# Side-chain edits in a minibinder against a NifU family protein

The target is a NifU family protein from Actinomycetes, or possibly one domain of it.

Target sequence: MSSPAAESAVLDGAFEKFRELMASDGYALNWSLTGRNRVVVEIVAGADACADCLVPLPVMEEVMSDALERTPYTLDHVVLPGGT

Starting 93-residue minibinder: NKKLSDEEKKEEARERLRKRAEKVLLLIEKFRKFLGKEAHRKKVKKLFPILKKFAIFQANLIIKEGQGSKEAIELAEKIRKAIEELEEAVKNN

In silico complex, binder last:
Amino acid sequence: MSSPAAESAVLDGAFEKFRELMASDGYALNWSLTGRNRVVVEIVAGADACADCLVPLPVMEEVMSDALERTPYTLDHVVLPGGT
Amino acid sequence: NKKLSDEEKKEEARERLRKRAEKVLLLIEKFRKFLGKEAHRKKVKKLFPILKKFAIFQANLIIKEGQGSKEAIELAEKIRKAIEELEEAVKNN
């Protein structure tokens, strides 16, 4: 029974470093909940995003799943720009 | 919307390459730590070829976009050295 603000703080904290480094390549990291404790991470390309710099999906999912390890949340999946 | 001189644009581009290298090195570091965790060891070994291919691609891209500058070559060599060290760890564990 977490408040929306508490959930945001936990998840923003968990993804903070990766969000920072993705931003340097022109990508935003958004998250949303699907189900009770499952998290979907969406990577959004900005106007100047480096397409060749995008971390491969299975590598990104492992890093994101590890970031959630000490939280009550689990990774559902990651959505990359272009939907592949 | 900041107006940048030619030199400021060049320095911004160099800093972008440094940050890109930092990202790749962070991924390698995290996989090194994952390898030390028994629960993750098999998955690290499975994903390592994908990470290696990405890391080498990024090293080559940095050299290309840095136009063969000394700094770009040094950043690329840091990545290559890090991934080679991780590869040895993967083989031995």

The site on the target includes hydrophobic residues in helices (Phe18, Leu21, Val59, Val63), a loop running from Cys50 to Pro56, and acidic residues such as Asp25, Glu62, Asp66 and Glu69. The binder meets it with two helices and their connecting loop.

All structures and binding effects here are computed, and none has been tested experimentally. Each mutant is compared with its parent, the best design up to that point.

## R16K/F31L/F34Y

What does R16K/F31L/F34Y, in the binder's first helix, do? Predicted affinity is about unchanged, so the parent stays. Binder Leu31 loses the phenylalanine's contact with target Val59, while Tyr34 trades packing against target Glu62 and Val63 for a hydrogen bond to Asp66. These changes may offset each other. Position 16 only grazes target Ser24 either way.

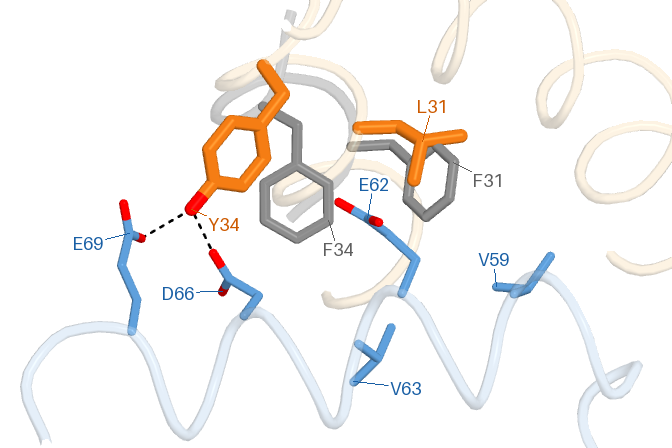
F34Y and F31L near target Val59, Glu62 and Asp66, with old side chains gray, new ones orange and target residues blue. Each close-up shows one of several predicted models, with close polar atoms joined by dashes; only those that persist from model to model count as bonds in the text.

## R20Y/K23L/L27M/F34E

How does R20Y/K23L/L27M/F34E fare? It scores far below the parent and is dropped. Binder positions 20 and 23 both give up salt bridges to target Asp25, while Met27 keeps contact with target Val55. Binder Glu34 puts a negative charge beside target Glu62, Asp66 and Glu69. Lost attraction and new repulsion could both contribute.

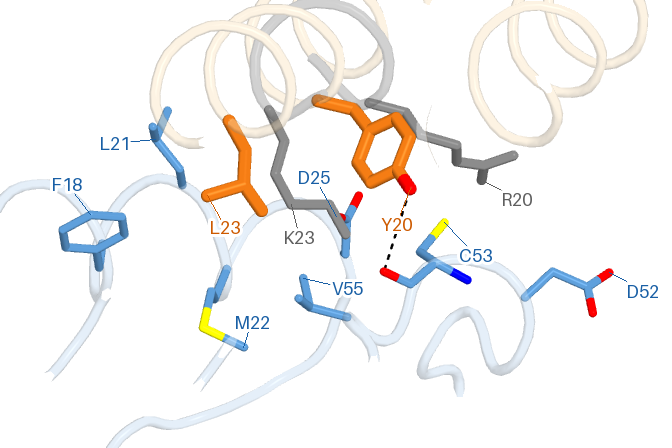
K23L and R20Y with target Phe18, Leu21, Asp25 and Cys53.

## R20E/F31Y/F54H

What follows from R20E/F31Y/F54H? The predicted loss is large. The mutant cannot be placed reliably on the target, so its contacts are unknown. In the parent, Arg20 pairs with target Asp25, Phe31 touches target Val59, and Phe54 covers the target loop. Reversing the charge and making the loop contact more polar are both plausible causes.

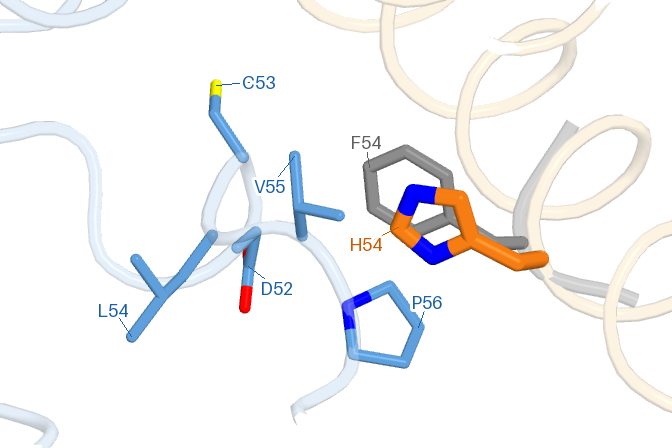
F54H laid onto the parent's pose, beside target Asp52 through Pro56.

## R20L/K23F/K43N/Q58Y

Where does R20L/K23F/K43N/Q58Y rank? Its predicted affinity is much lower. Binder Leu20 and Phe23 cannot form salt bridges with target Asp25, and Asn43 replaces a salt bridge to target Glu62 with a hydrogen bond. Binder Tyr58 reaches target Cys53, but Phe54 loses part of its hold on that loop, perhaps through crowding.

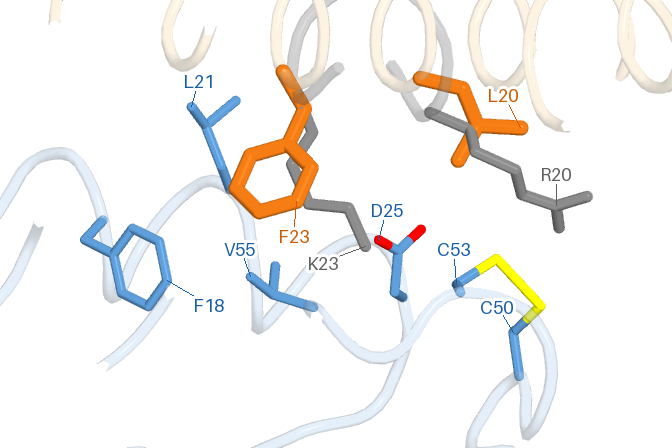
K23F and R20L with target Phe18, Leu21, Asp25 and Val55.

## R20M/E22V/F34N/F54L

What is the effect of R20M/E22V/F34N/F54L? It brings a large predicted loss, and no dependable binding arrangement emerges. The edits remove the charges that paired with target Asp25 and Lys17, along with the rings that lay against the target's acidic helix and loop. Their individual effects cannot be separated.

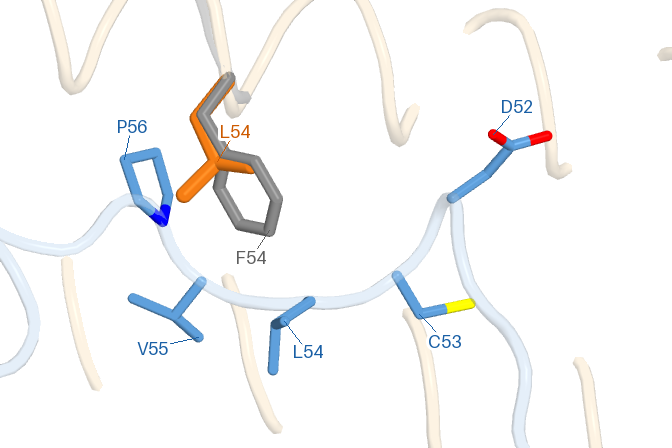
F54L laid onto the parent's pose, beside target Asp52 through Pro56.

## K30I

How does K30I compare? It scores above the parent and replaces it. In the binder's first helix, Lys30 only brushes target Val63, whereas Ile30 rests against target Phe18, Val63 and Asp66. A branched hydrocarbon probably suits this largely hydrophobic spot better than a flexible, charged chain. Binder Lys33 also takes over from Lys37 in pairing with target Asp66.

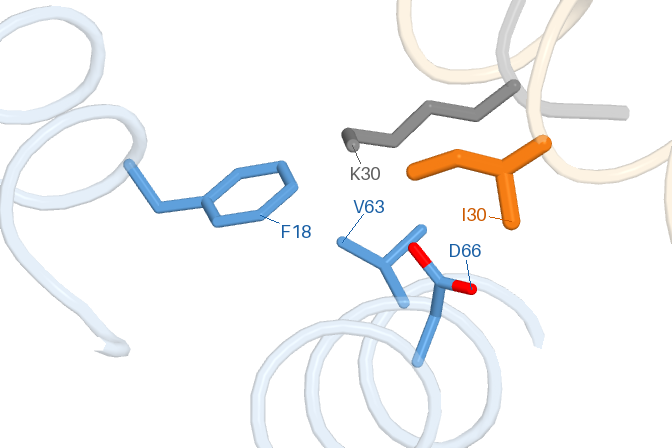
K30I with target Phe18, Val63 and Asp66.

## R20W/L26E/K33Y

What happens with R20W/L26E/K33Y? Predicted affinity falls sharply. Binder Trp20 still touches target Cys53 but loses the salt bridge to Asp25, and Tyr33 forfeits those to target Asp66 and Glu69. Binder Glu26 sets a charge against target Leu21, replacing a leucine that met target Lys17 and Phe18. All three edits may carry a cost.

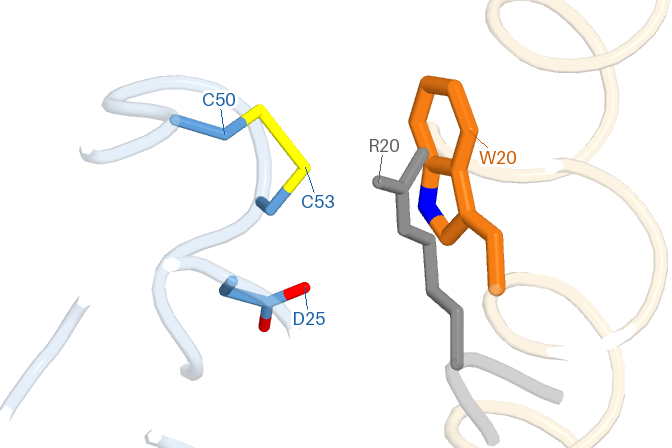
R20W with target Asp25, Cys50 and Cys53.

## E22Q/L26F/L27E/K33H

Which way does E22Q/L26F/L27E/K33H move the prediction? The mutant scores below the parent. Binder Gln22 and Phe26 preserve the earlier packing, but His33 hardly reaches target Asp66 and Glu69. Binder Glu27 places a carboxylate against target Val55 and Val63, where shedding water is likely to be unfavorable.

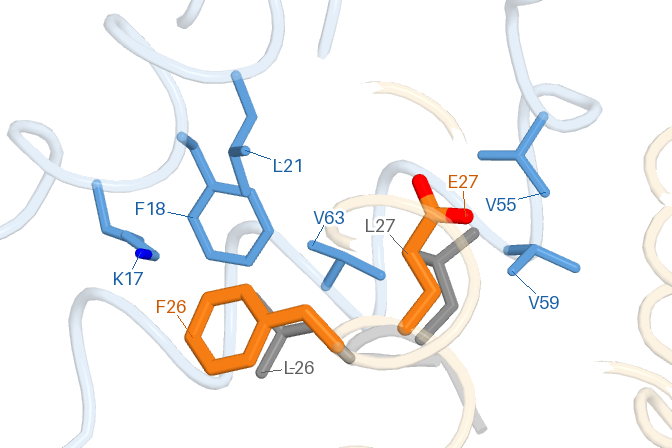
L27E and L26F with target Phe18, Leu21, Val55 and Val63.

## K19A/F34Y/F57V

What does K19A/F34Y/F57V yield? It gives a predicted gain and becomes the parent. Binder Tyr34 hydrogen-bonds to target Asp66 and Glu69, which phenylalanine cannot do. Meanwhile, Ala19 loses a salt bridge to target Glu20, and Val57 largely withdraws from target Asp52. The hydroxyl is a plausible contributor, though F34Y also appeared in an earlier mutant with no net change.

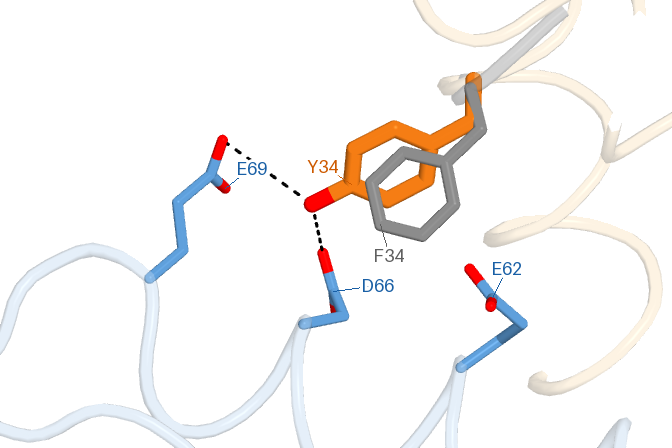
F34Y with target Glu62, Asp66 and Glu69.

## L27F

How does the larger side chain of L27F fare? Predicted affinity is lower, so leucine stays. Binder Phe27 gains target Phe18 and loses Val59. Elsewhere, binder Lys23 comes away from target Val55, and Phe54 from target Pro56. The ring may be too bulky to fit without disturbing its surroundings.

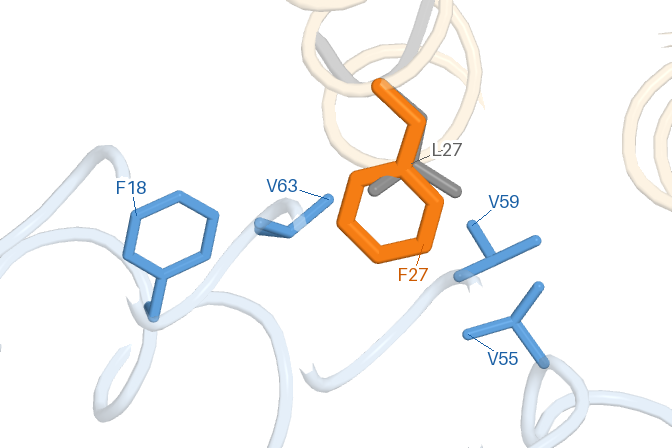
L27F with target Phe18, Val55, Val59 and Val63.

## K33Q

What comes of removing a charge with K33Q? The result is a predicted loss. Binder Lys33 forms salt bridges with target Asp66 and Glu69, while Gln33 makes no lasting contact. This single edit suggests that the position needs positive charge, with polarity alone being insufficient.

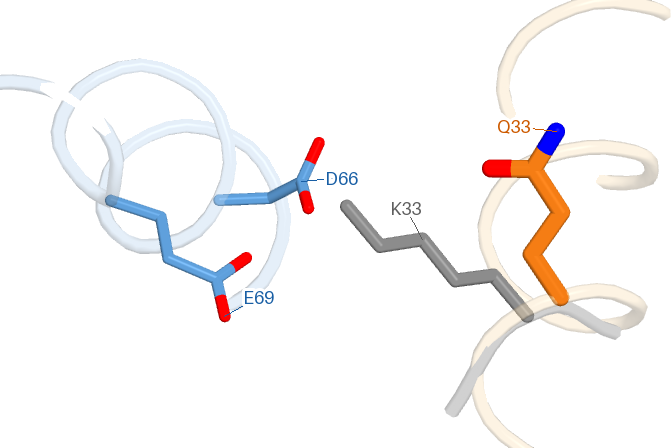
K33Q with target Asp66 and Glu69.

## F54V

What does F54V do in the binder's second helix? It scores far below the parent. Binder Phe54 spans target Cys53, Leu54, Val55 and Pro56, but valine reaches only Pro56. The broad ring appears to supply packing that a short side chain cannot, even with binder Gln58 now touching target Cys53.

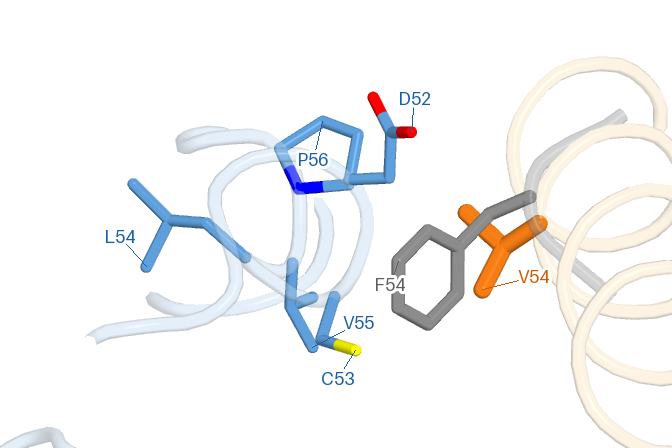
F54V with target Asp52 through Pro56.

## L51V

How does L51V compare? The prediction is essentially level, and the parent is kept. Either side chain at binder position 51 contacts target Val59, which may explain the tolerance. Nearby, binder Leu27 loses target Val59 while Phe31 gains target Glu62.

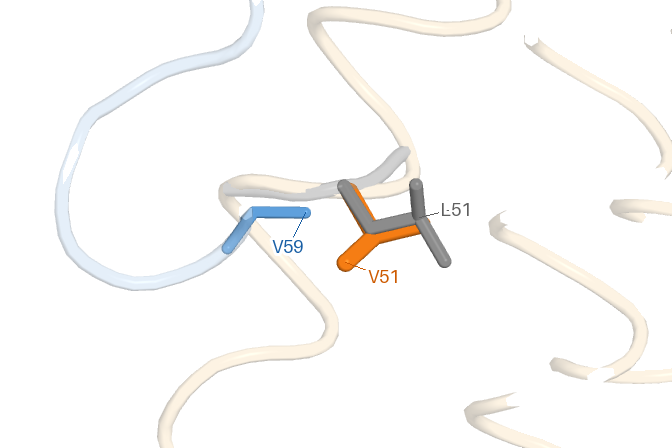
L51V with target Val59.

## A19K/K23L/Y34R/K43R

Where does A19K/K23L/Y34R/K43R land? Predicted affinity is higher, and all four edits carry forward. Binder Arg34 replaces tyrosine's hydrogen bonds with salt bridges to target Glu62, Asp66 and Glu69. Binder Lys19 regains its pairing with target Glu20, and Arg43 maintains the one with target Glu62.

Binder Leu23 gives up polar bonds to target Asp25 and Cys53 and lies against Phe18 and Leu21. K23L also appeared in a much poorer mutant, but here Arg20 remains and position 34 is positive, which may account for the difference.

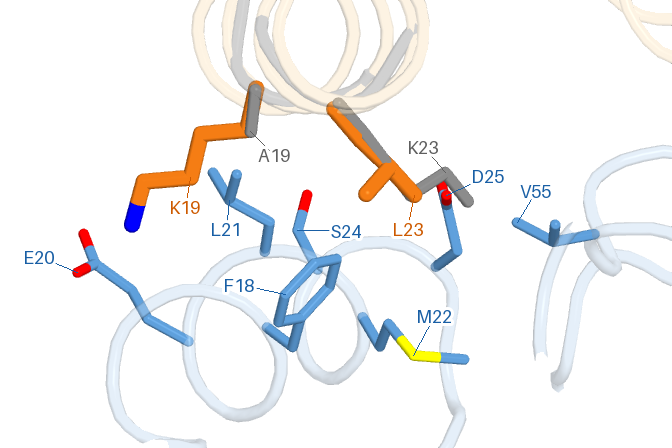
K23L and A19K with target Phe18, Glu20, Leu21 and Asp25.

## K19L/L23R/V44K/F54R

What results from K19L/L23R/V44K/F54R? There is a large predicted loss. Binder Arg23 and Lys44 gain salt bridges to target Asp25 and Asp66, respectively, but Leu19 loses target Glu20, and Arg34 loses its bridges to target Glu62 and Asp66. Binder Arg54 exchanges some loop packing for backbone hydrogen bonds. Competition between positive charges and removal of the ring may both hurt.

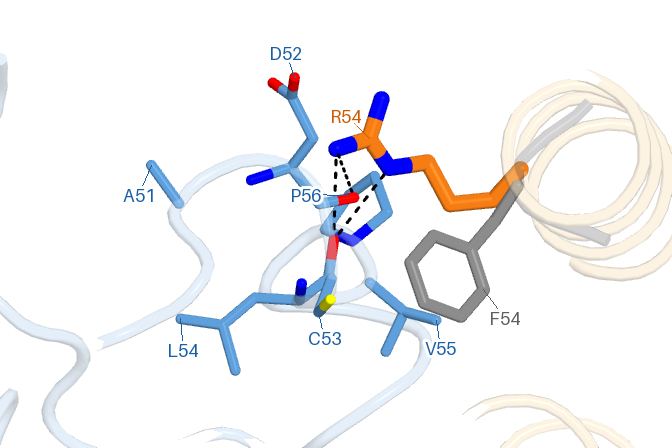
F54R with target Ala51 through Pro56.

## E22R

What does the charge reversal E22R do? Predicted affinity hardly moves, so the parent stays. Binder Arg22 loses the salt bridge to target Lys17 but still touches Leu21, and binder Leu26 picks up contact with target Lys17. That salt bridge therefore seems dispensable.

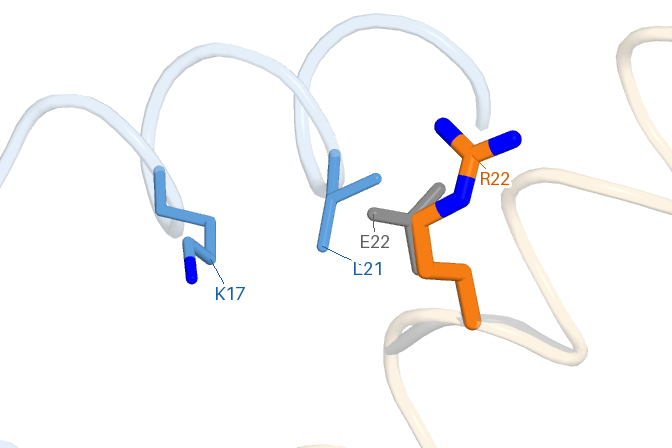
E22R with target Lys17 and Leu21.

## The best design and what the target wants

The best design is the A19K/K23L/Y34R/K43R mutant. It differs from the start by K23L/K30I/F34R/K43R/F57V, with far higher predicted affinity and a confidently modeled interface.

Final sequence: NKKLSDEEKKEEARERLRKRAELVLLLIEIFRKRLGKEAHRKRVKKLFPILKKFAIVQANLIIKEGQGSKEAIELAEKIRKAIEELEEAVKNN

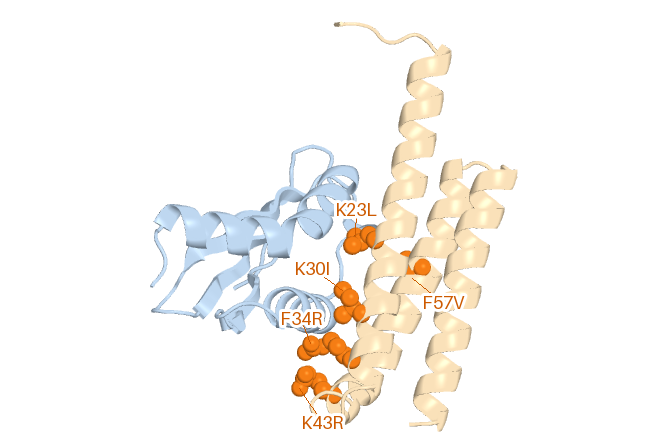
The final complex, with the target pale blue, the binder pale orange and side chains that differ from the start as orange spheres.

The predictions favor a hydrophobic center on the binder. Single edits support phenylalanine at 54 over the target loop, isoleucine at 30 against target Phe18 and Val63, and leucine over phenylalanine at 27. Binder Leu23, Leu26, Phe31, Leu47, Ile50 and Leu51 complete this surface.

Around it, they favor positive side chains facing the target's acids. Binder Lys33 has the most direct support. Evidence for Arg34 and Arg43 at the acidic helix, Lys19 near target Glu20, and Arg20 near target Asp25 comes only from combined edits, although every mutant that replaces Arg20 scores far below its parent.

Binder positions 22 and 51 tolerate some change. The predictions argue against shrinking Phe54, enlarging Leu27 to a ring or neutralizing Lys33 and, less directly, against placing acidic side chains on the target's hydrophobic patch or beside its own acids.